Nanobody mutations at a helix and loop site on SycN

This site asks a binder to cover nonpolar leucine and phenylalanine side chains while satisfying exposed backbone groups and two opposite charges, an aspartate and an arginine. It spans helices, loops and a bit of strand on the type III secretion chaperone SycN from Hyphomicrobiales. Nobody measured binding here; every structure and effect was computed.

Target sequence, possibly one domain of the protein: MAEFAAGAQMVVDAFAASLGLPSKPARDGSYSFAFRQSGVLTLTPGSDGRALISLARKPARPDRTAELKALAAARRDPTTNRFLHAGLATDGSLVFTIGLEAGAFDVPTLDACFHQLVAVHASVA

Starting nanobody: QVQLVESGGALVQPGGSLRLSCAASGFTSSLQTARWYRQAPGKEREWVAGMSVKYNVESYEDSVKGRFTISRDDARNTVYLQMNSLKPEDTAVYYCNVLQGGDYWGQGTQVTVSS

Computed backbone of the complex, before any changes:
Amino acid sequence: MAEFAAGAQMVVDAFAASLGLPSKPARDGSYSFAFRQSGVLTLTPGSDGRALISLARKPARPDRTAELKALAAARRDPTTNRFLHAGLATDGSLVFTIGLEAGAFDVPTLDACFHQLVAVHASVA
Amino acid sequence: QVQLVESGGALVQPGGSLRLSCAASGFTSSLQTARWYRQAPGKEREWVAGMSVKYNVESYEDSVKGRFTISRDDARNTVYLQMNSLKPEDTAVYYCNVLQGGDYWGQGTQVTVSS
Repeated sequence: MAEFAAGAQMVVDAFAASLGLPSKPARDGSYSFAFRQSGVLTLTPGSDGRALISLARKPARPDRTAELKALAAARRDPTTNRFLHAGLATDGSLVFTIGLEAGAFDVPTLDACFHQLVAVHASVA
Repeated sequence: QVQLVESGGALVQPGGSLRLSCAASGFTSSLQTARWYRQAPGKEREWVAGMSVKYNVESYEDSVKGRFTISRDDARNTVYLQMNSLKPEDTAVYYCNVLQGGDYWGQGTQVTVSS
């Protein structure tokens, strides 16, 4: 199983503190942060210093229009050259995910990604 | 210097409500984050709720979701914890925590829920 290296764990701790949350890894090495309104943000360790940052929101009711907009929203950000992935979880949540390359795991990058994920969720709602 | 002072703790009956306050002084800018922790007798301190102005988010520990609400009054530099539908399990000393230019803690305020 992948795990965040000690330096990356320090980045997660600092990011969680900026969100007003404690940081505690799950058994699989990921970190999840549940918000009242914004959904569940997940940081998942990958191999070779890579990581995923995902934001999941569960709609009050199934919304086919939002699901179709979510699929259409998947694209490469020309500014960062990172791809925004879209998915539908088994519980009906819409999930957007950004992959982070080795060396990109720092608080400013997580901040920018979180804002992007919040914005894309708002755009399909 | 930097100081956090909690207030509002009391003895209440189950089902009652309380509003805790955390007054901040000595910070050079308004609070951007705040967290509430609690510690019951014989237990470790546990996180209860948190907020961030920057990200416009708030979060709650599972056992208090729907009952507790964290909020901020920027003009007074004060953070609140509104606690409704209180249960005996909520009995604890409640602490305000701010991580802003340092890791700061208040002295705590006692909440006791008992019939």

Numbering is sequential along each chain, not by an antibody scheme. All mutations were in the nanobody, and each mutant was made from and compared with the running best, initially the starting design. In that design CDR2 supplied most contacts, helped by CDR1, framework Trp47 and Tyr60, and CDR3 Leu99.

The first mutant, p.Val57Gly, removed a CDR2 side chain that rested against target Phe35 and Phe114. Predicted binding was weaker. No reliable binding geometry emerged, plausibly because glycine left those two rings uncovered.

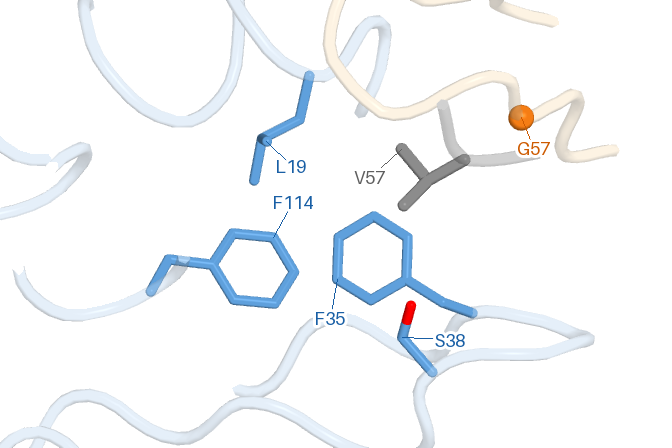
Position 57 in p.Val57Gly near target Phe35 and Phe114, with the old side chain gray, the new orange and target residues blue. These views use one predicted model apiece and draw its polar contacts as dashes; the text follows the consensus of the predictions, so the two can differ.

In p.Arg35His/p.Tyr55Ala, CDR1 gave up an arginine that touched target Gly20 and hydrogen bonded to the Leu21 backbone. The CDR2 tyrosine had contacted target Phe15, Ser18, Leu19, Phe114 and His115 and hydrogen bonded to Asp111. Computed binding went down sharply, and the placement became uncertain. Losing so broad a contact could explain this, but the two mutations were not separated.

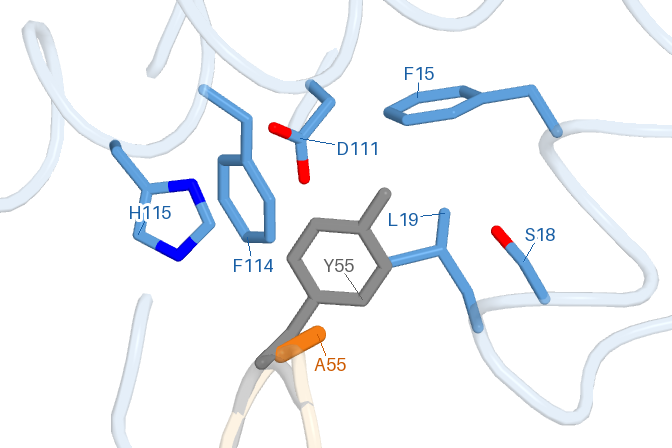
The p.Tyr55Ala mutation near target Leu19, Asp111 and Phe114.

The mutant p.Arg35His/p.Tyr55Gly altered the same two residues, this time leaving no side chain between target Leu19, Asp111 and Phe114. It was a large predicted loss, again without a dependable complex. Because His35 was present in both mutants, neither isolated position 55.

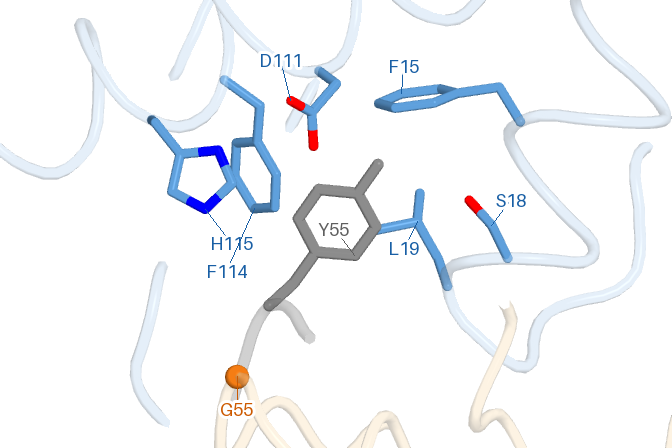
The p.Tyr55Gly mutation near target Ser18, Leu19 and Asp111.

With p.Val57Ala, a methyl group replaced the valine side chain against target Phe35 and Phe114. Predicted affinity was much lower, and no pose could be trusted. Alanine was probably too small to bridge the rings, although the contacts did not explain why its loss was larger than glycine's.

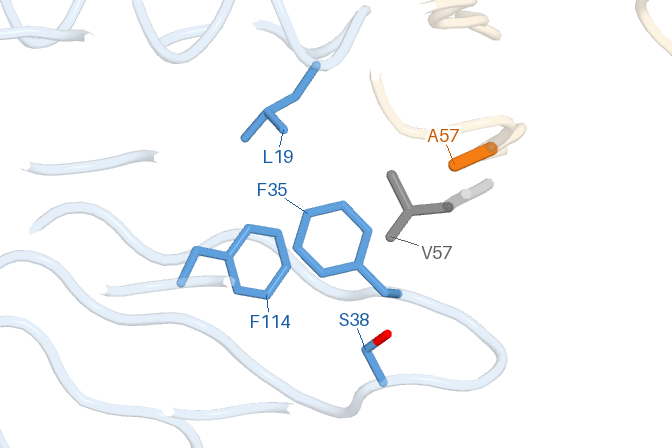
The p.Val57Ala mutation beside target Phe35 and Phe114.

Next, p.Lys54Arg/p.Tyr55His changed both CDR2 partners of target Asp111, the salt-bridging lysine and the hydrogen-bonding tyrosine. It came out ahead in the prediction and became the running best. Arg54 kept the salt bridge, while His55 kept the hydrogen bond and lay against target Ser18, Leu19 and Phe114, no longer reaching Phe15. Guanidinium may have paired better with the carboxylate, or the smaller ring may have fitted better; neither could be credited alone.

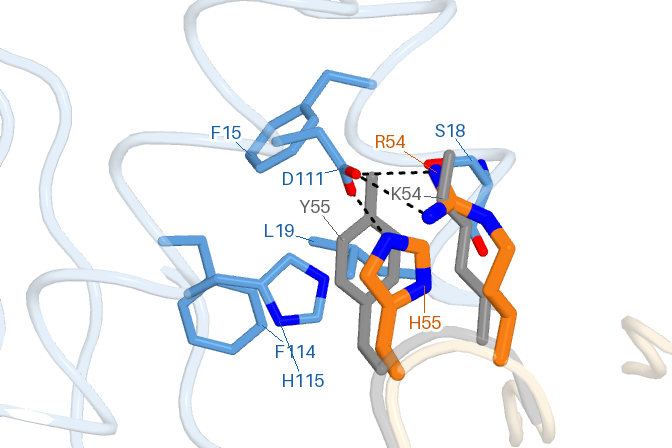
The p.Lys54Arg/p.Tyr55His pair near target Leu19, Asp111 and Phe114.

The mutation p.Gln32Asp replaced a CDR1 glutamine that had no persistent contact with the target. Predicted binding was stronger, so Asp32 was carried forward with Arg54 and His55. The aspartate made no lasting contact either, leaving the gain unexplained by the interface.

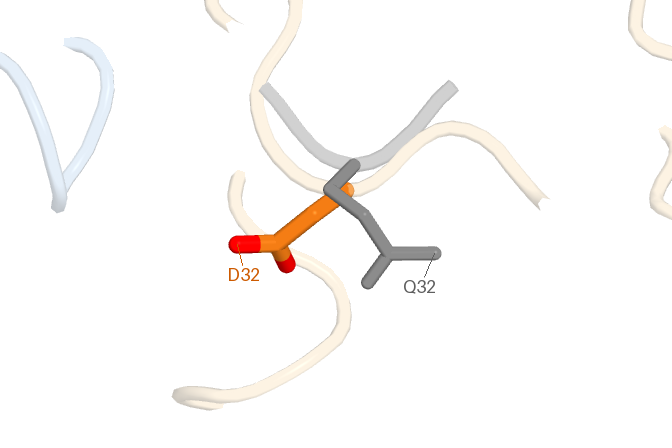
The p.Gln32Asp mutation, with no target residue near enough to draw.

In the running best, His55 touched target Ser18, Leu19, Phe114 and His115 and hydrogen bonded to Asp111. Changing it with p.His55Asp sent computed binding down steeply. The nanobody adopted another pose, in which Asp55 only grazed target Gly20 and Leu21. Loss of the ring, perhaps compounded by repulsion from Asp111, was the likely cause.

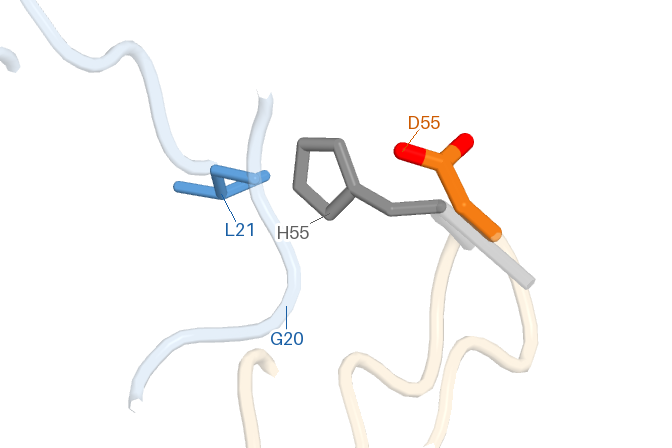
The p.His55Asp mutation with target Gly20 and Leu21.

The mutant p.Arg54Asn put a short, neutral amide in place of the arginine paired with target Asp111. It fell far behind in the prediction and had no well-defined pose. Since lysine and arginine had both formed that salt bridge, a long, positive side chain appeared to matter.

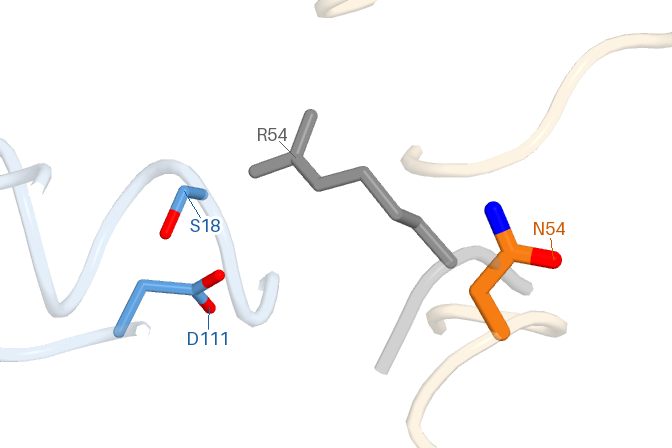
The p.Arg54Asn mutation near target Ser18 and Asp111.

With p.His55Asn, an amide replaced the ring that covered target Leu19 and Phe114 and bonded to Asp111. Predicted binding was far weaker, with no convincing placement. Asparagine is uncharged and can donate hydrogen bonds, so the result suggested that this position needed a ring's packing surface as well.

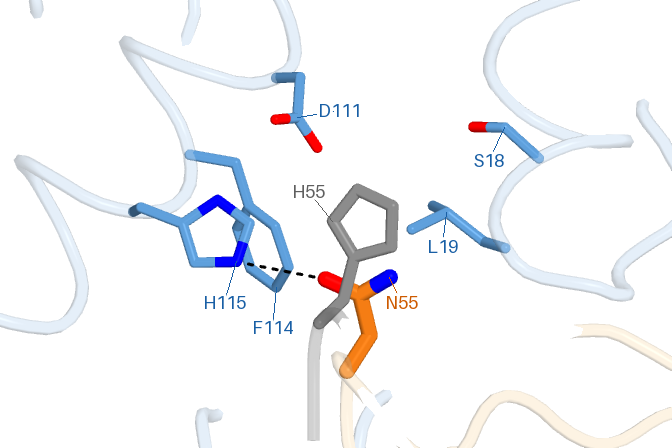
The p.His55Asn mutation near target Leu19, Asp111 and Phe114.

At the end of CDR2, p.Ser59Pro replaced a serine that touched target Leu21 and hydrogen bonded to the Ala34 backbone. The predicted loss was large, and the complex was left unresolved. Proline has no hydrogen bond donor and restricts the backbone, and either property could have spoiled the approach to the target strand.

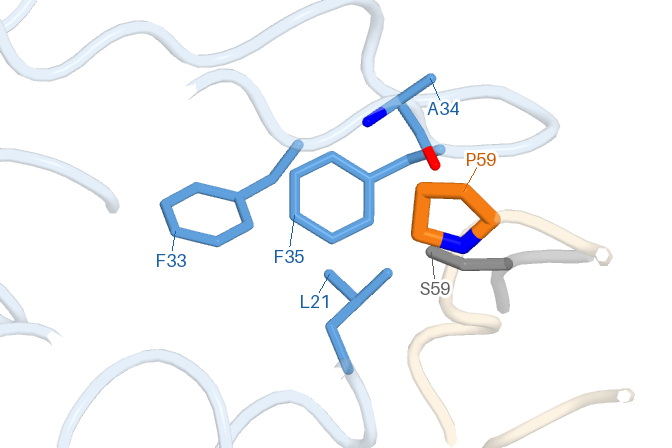
The p.Ser59Pro mutation near target Leu21 and Ala34.

The pair p.Thr33Tyr/p.Ser52Gly changed a CDR1 threonine hydrogen bonded to the target Ser18 backbone and a CDR2 serine lying against Leu19. Predicted affinity dropped a long way. In an altered pose, Tyr33 met target Leu19 and Phe114, while Gly52 scarcely reached Leu19. The bulky ring may have displaced the nanobody, though the missing serine could also have contributed.

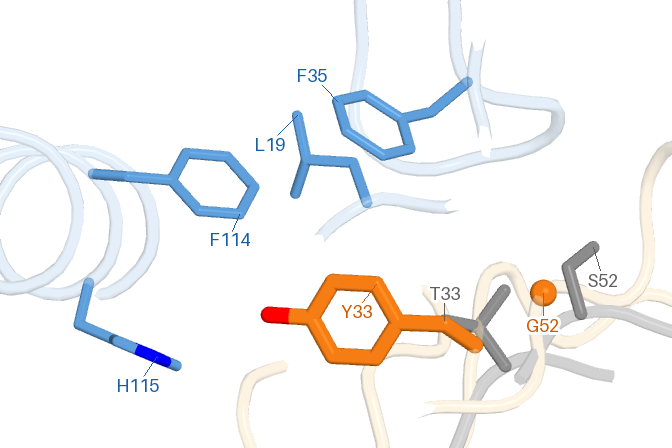
The p.Thr33Tyr/p.Ser52Gly pair with target Leu19 and Phe114.

The mutation p.Ser59Asp introduced a charge where serine met target Leu21 and the Ala34 backbone. Computed binding went down markedly. Asp59 still touched Leu21 but lost the hydrogen bond. Despite some new contacts elsewhere, nanobody Val57 left target Phe114 and Glu58 lost its backbone bond to target Arg36. Like proline, a carboxylate lacks serine's hydroxyl donor, which probably helped align this stretch.

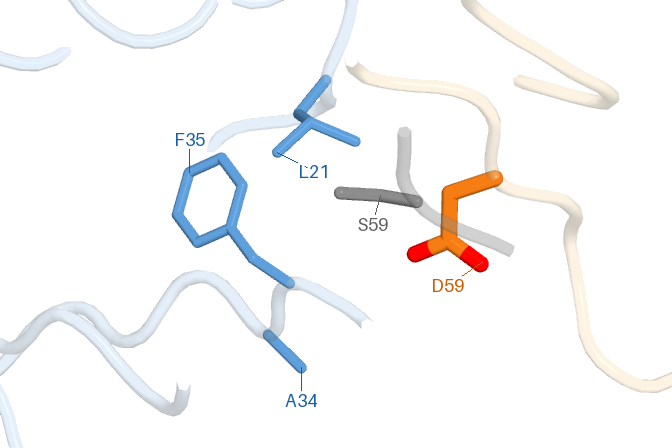
The p.Ser59Asp mutation near target Leu21, Ala34 and Phe35.

In p.Val57His/p.Glu58Trp, rings replaced the valine against target Phe35 and Phe114 and the CDR2 glutamate that held target Arg36 by a salt bridge and a backbone hydrogen bond. The mutant came out far behind in the prediction. His57 touched target Leu21 and Phe35 but not Phe114, Trp58 found no stable partner, and nanobody Ser59 lost its bond to target Ala34. Added bulk, lost charge or both may have unseated the loop.

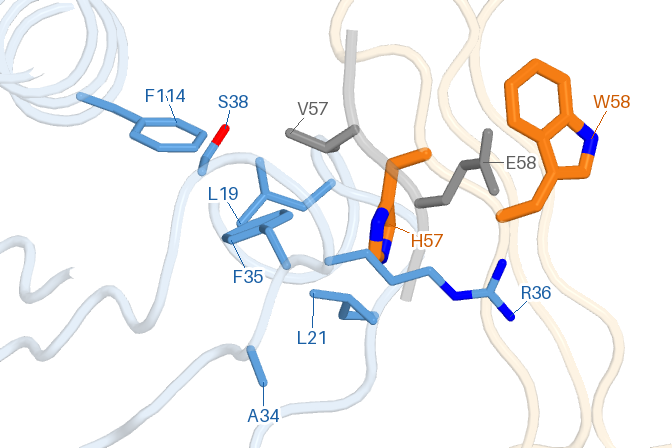
The p.Val57His/p.Glu58Trp pair near target Phe35, Arg36 and Phe114.

The mutant p.Arg35Gln/p.Ser59Ala removed the arginine lying against target Gly20 and the serine bonded to the target Ala34 backbone. Predicted binding was much weaker, and no credible pose was found. This fitted a need for the serine hydroxyl, but Gln35 could equally have been responsible.

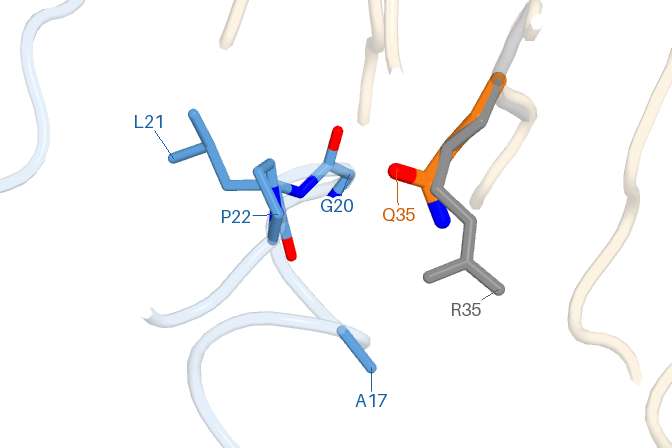
The p.Arg35Gln mutation near target Gly20 and Leu21.

With p.Ser52Tyr/p.His55Tyr, tyrosines replaced the serine against target Leu19 and the histidine bonded to target Asp111. A heavy predicted loss followed, with the binding geometry in doubt. The starting design had accommodated Tyr55, so crowding by Tyr52 was the likelier explanation, though it was not tested alone.

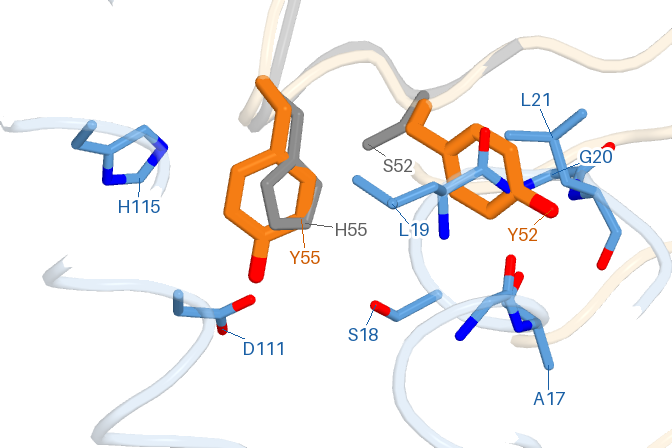
The p.Ser52Tyr/p.His55Tyr pair near target Ser18, Leu19 and Asp111.

The mutation p.Glu58Asp shortened the acid that gripped target Arg36 through packing, a salt bridge and a backbone hydrogen bond. Predicted affinity was higher, and this mutant became the running best. Asp58 retained all three interactions, so the contacts did not explain the gain; a shorter side chain may cost less flexibility when it pairs.

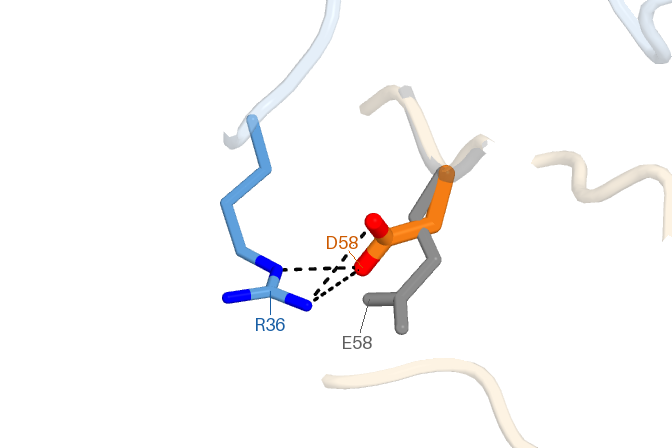
The p.Glu58Asp mutation beside target Arg36.

Then p.Val57Ile/p.Asp58Glu added one carbon to each of the residues facing the target's Phe35 and Phe114 and its Arg36. Computed binding went down substantially, and no firm placement remained. Glutamate had supported the complex before, which pointed to isoleucine fitting poorly between the rings, although reversing the preceding gain presumably added to the loss.

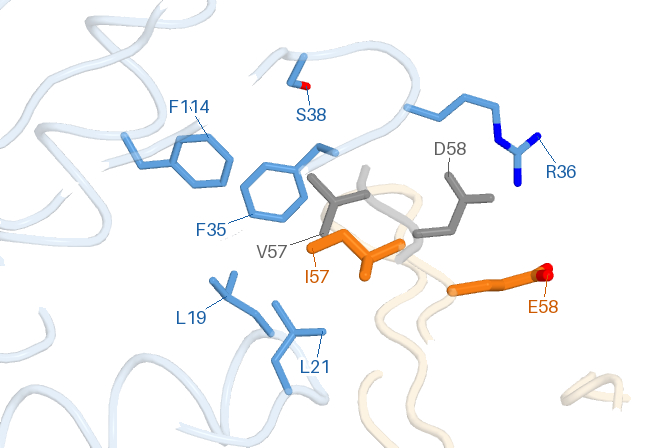
The p.Val57Ile/p.Asp58Glu pair near target Phe35, Arg36 and Phe114.

The mutation p.Asp58Trp exchanged the acid paired with target Arg36 for a large, neutral ring. Predicted binding was far weaker. Trp58 made no sustained contact, and nanobody Val57 shifted from target Phe114 toward Leu21, while Ser52 and His55 lost contacts with target Ser18. The acid's hold on Arg36 therefore seemed to help position the whole loop.

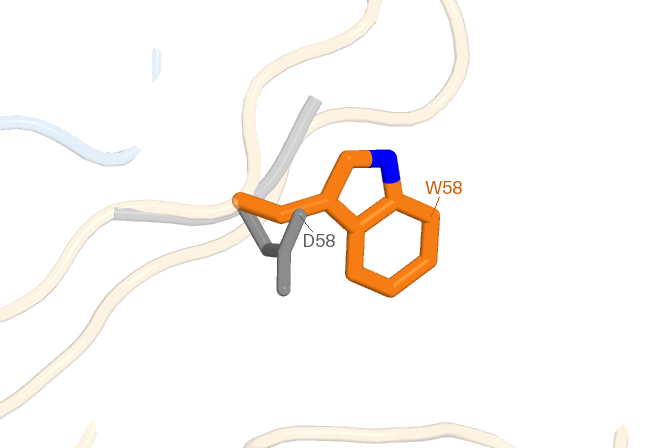
The p.Asp58Trp mutation, with no target residue within drawing range.

The best design overall was p.Gln32Asp/p.Lys54Arg/p.Tyr55His/p.Glu58Asp. Its predicted binding was far stronger than that of the starting nanobody, and its interface was modelled with confidence.

Final nanobody: QVQLVESGGALVQPGGSLRLSCAASGFTSSLDTARWYRQAPGKEREWVAGMSVRHNVDSYEDSVKGRFTISRDDARNTVYLQMNSLKPEDTAVYYCNVLQGGDYWGQGTQVTVSS

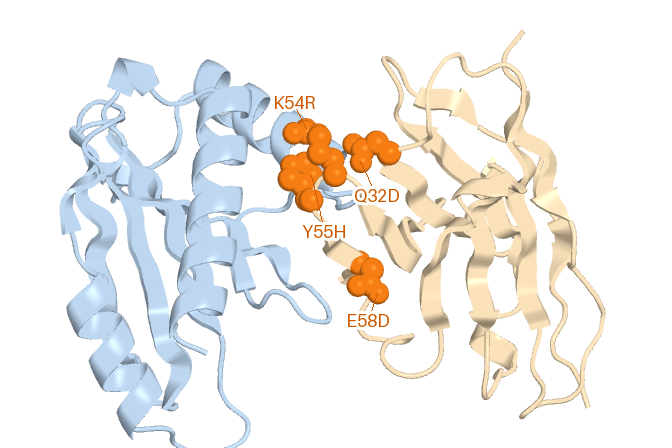
The final complex, with the target pale blue, the nanobody pale orange and the mutated side chains as orange spheres.

The predictions favored a closely fitted CDR2 with a charge pair at each side. Target Asp111 called for a long cation at nanobody position 54 and a hydrogen-bonding ring at 55 that also covered target Leu19 and Phe114, with arginine and histidine the preferred combination. Target Arg36 called for an acid at 58, preferably aspartate. Valine at 57 suited target Phe35 and Phe114, and serine at 59 suited the Ala34 backbone. Aspartate at 32 was favored without a direct contact.

Nanobody Thr33 and Ser52 bonded to the target Ser18 backbone and Arg35 lay against Gly20; these three were changed only in double mutants, so the case for keeping them was less direct. Trp47, Tyr60 and Leu99 made contacts but went untested. The predictions argued against neutralizing 54, removing the ring at 55, shrinking 57, placing tryptophan at 58 or replacing the serine at 59, and more tentatively against added bulk at 33, 52 or 57.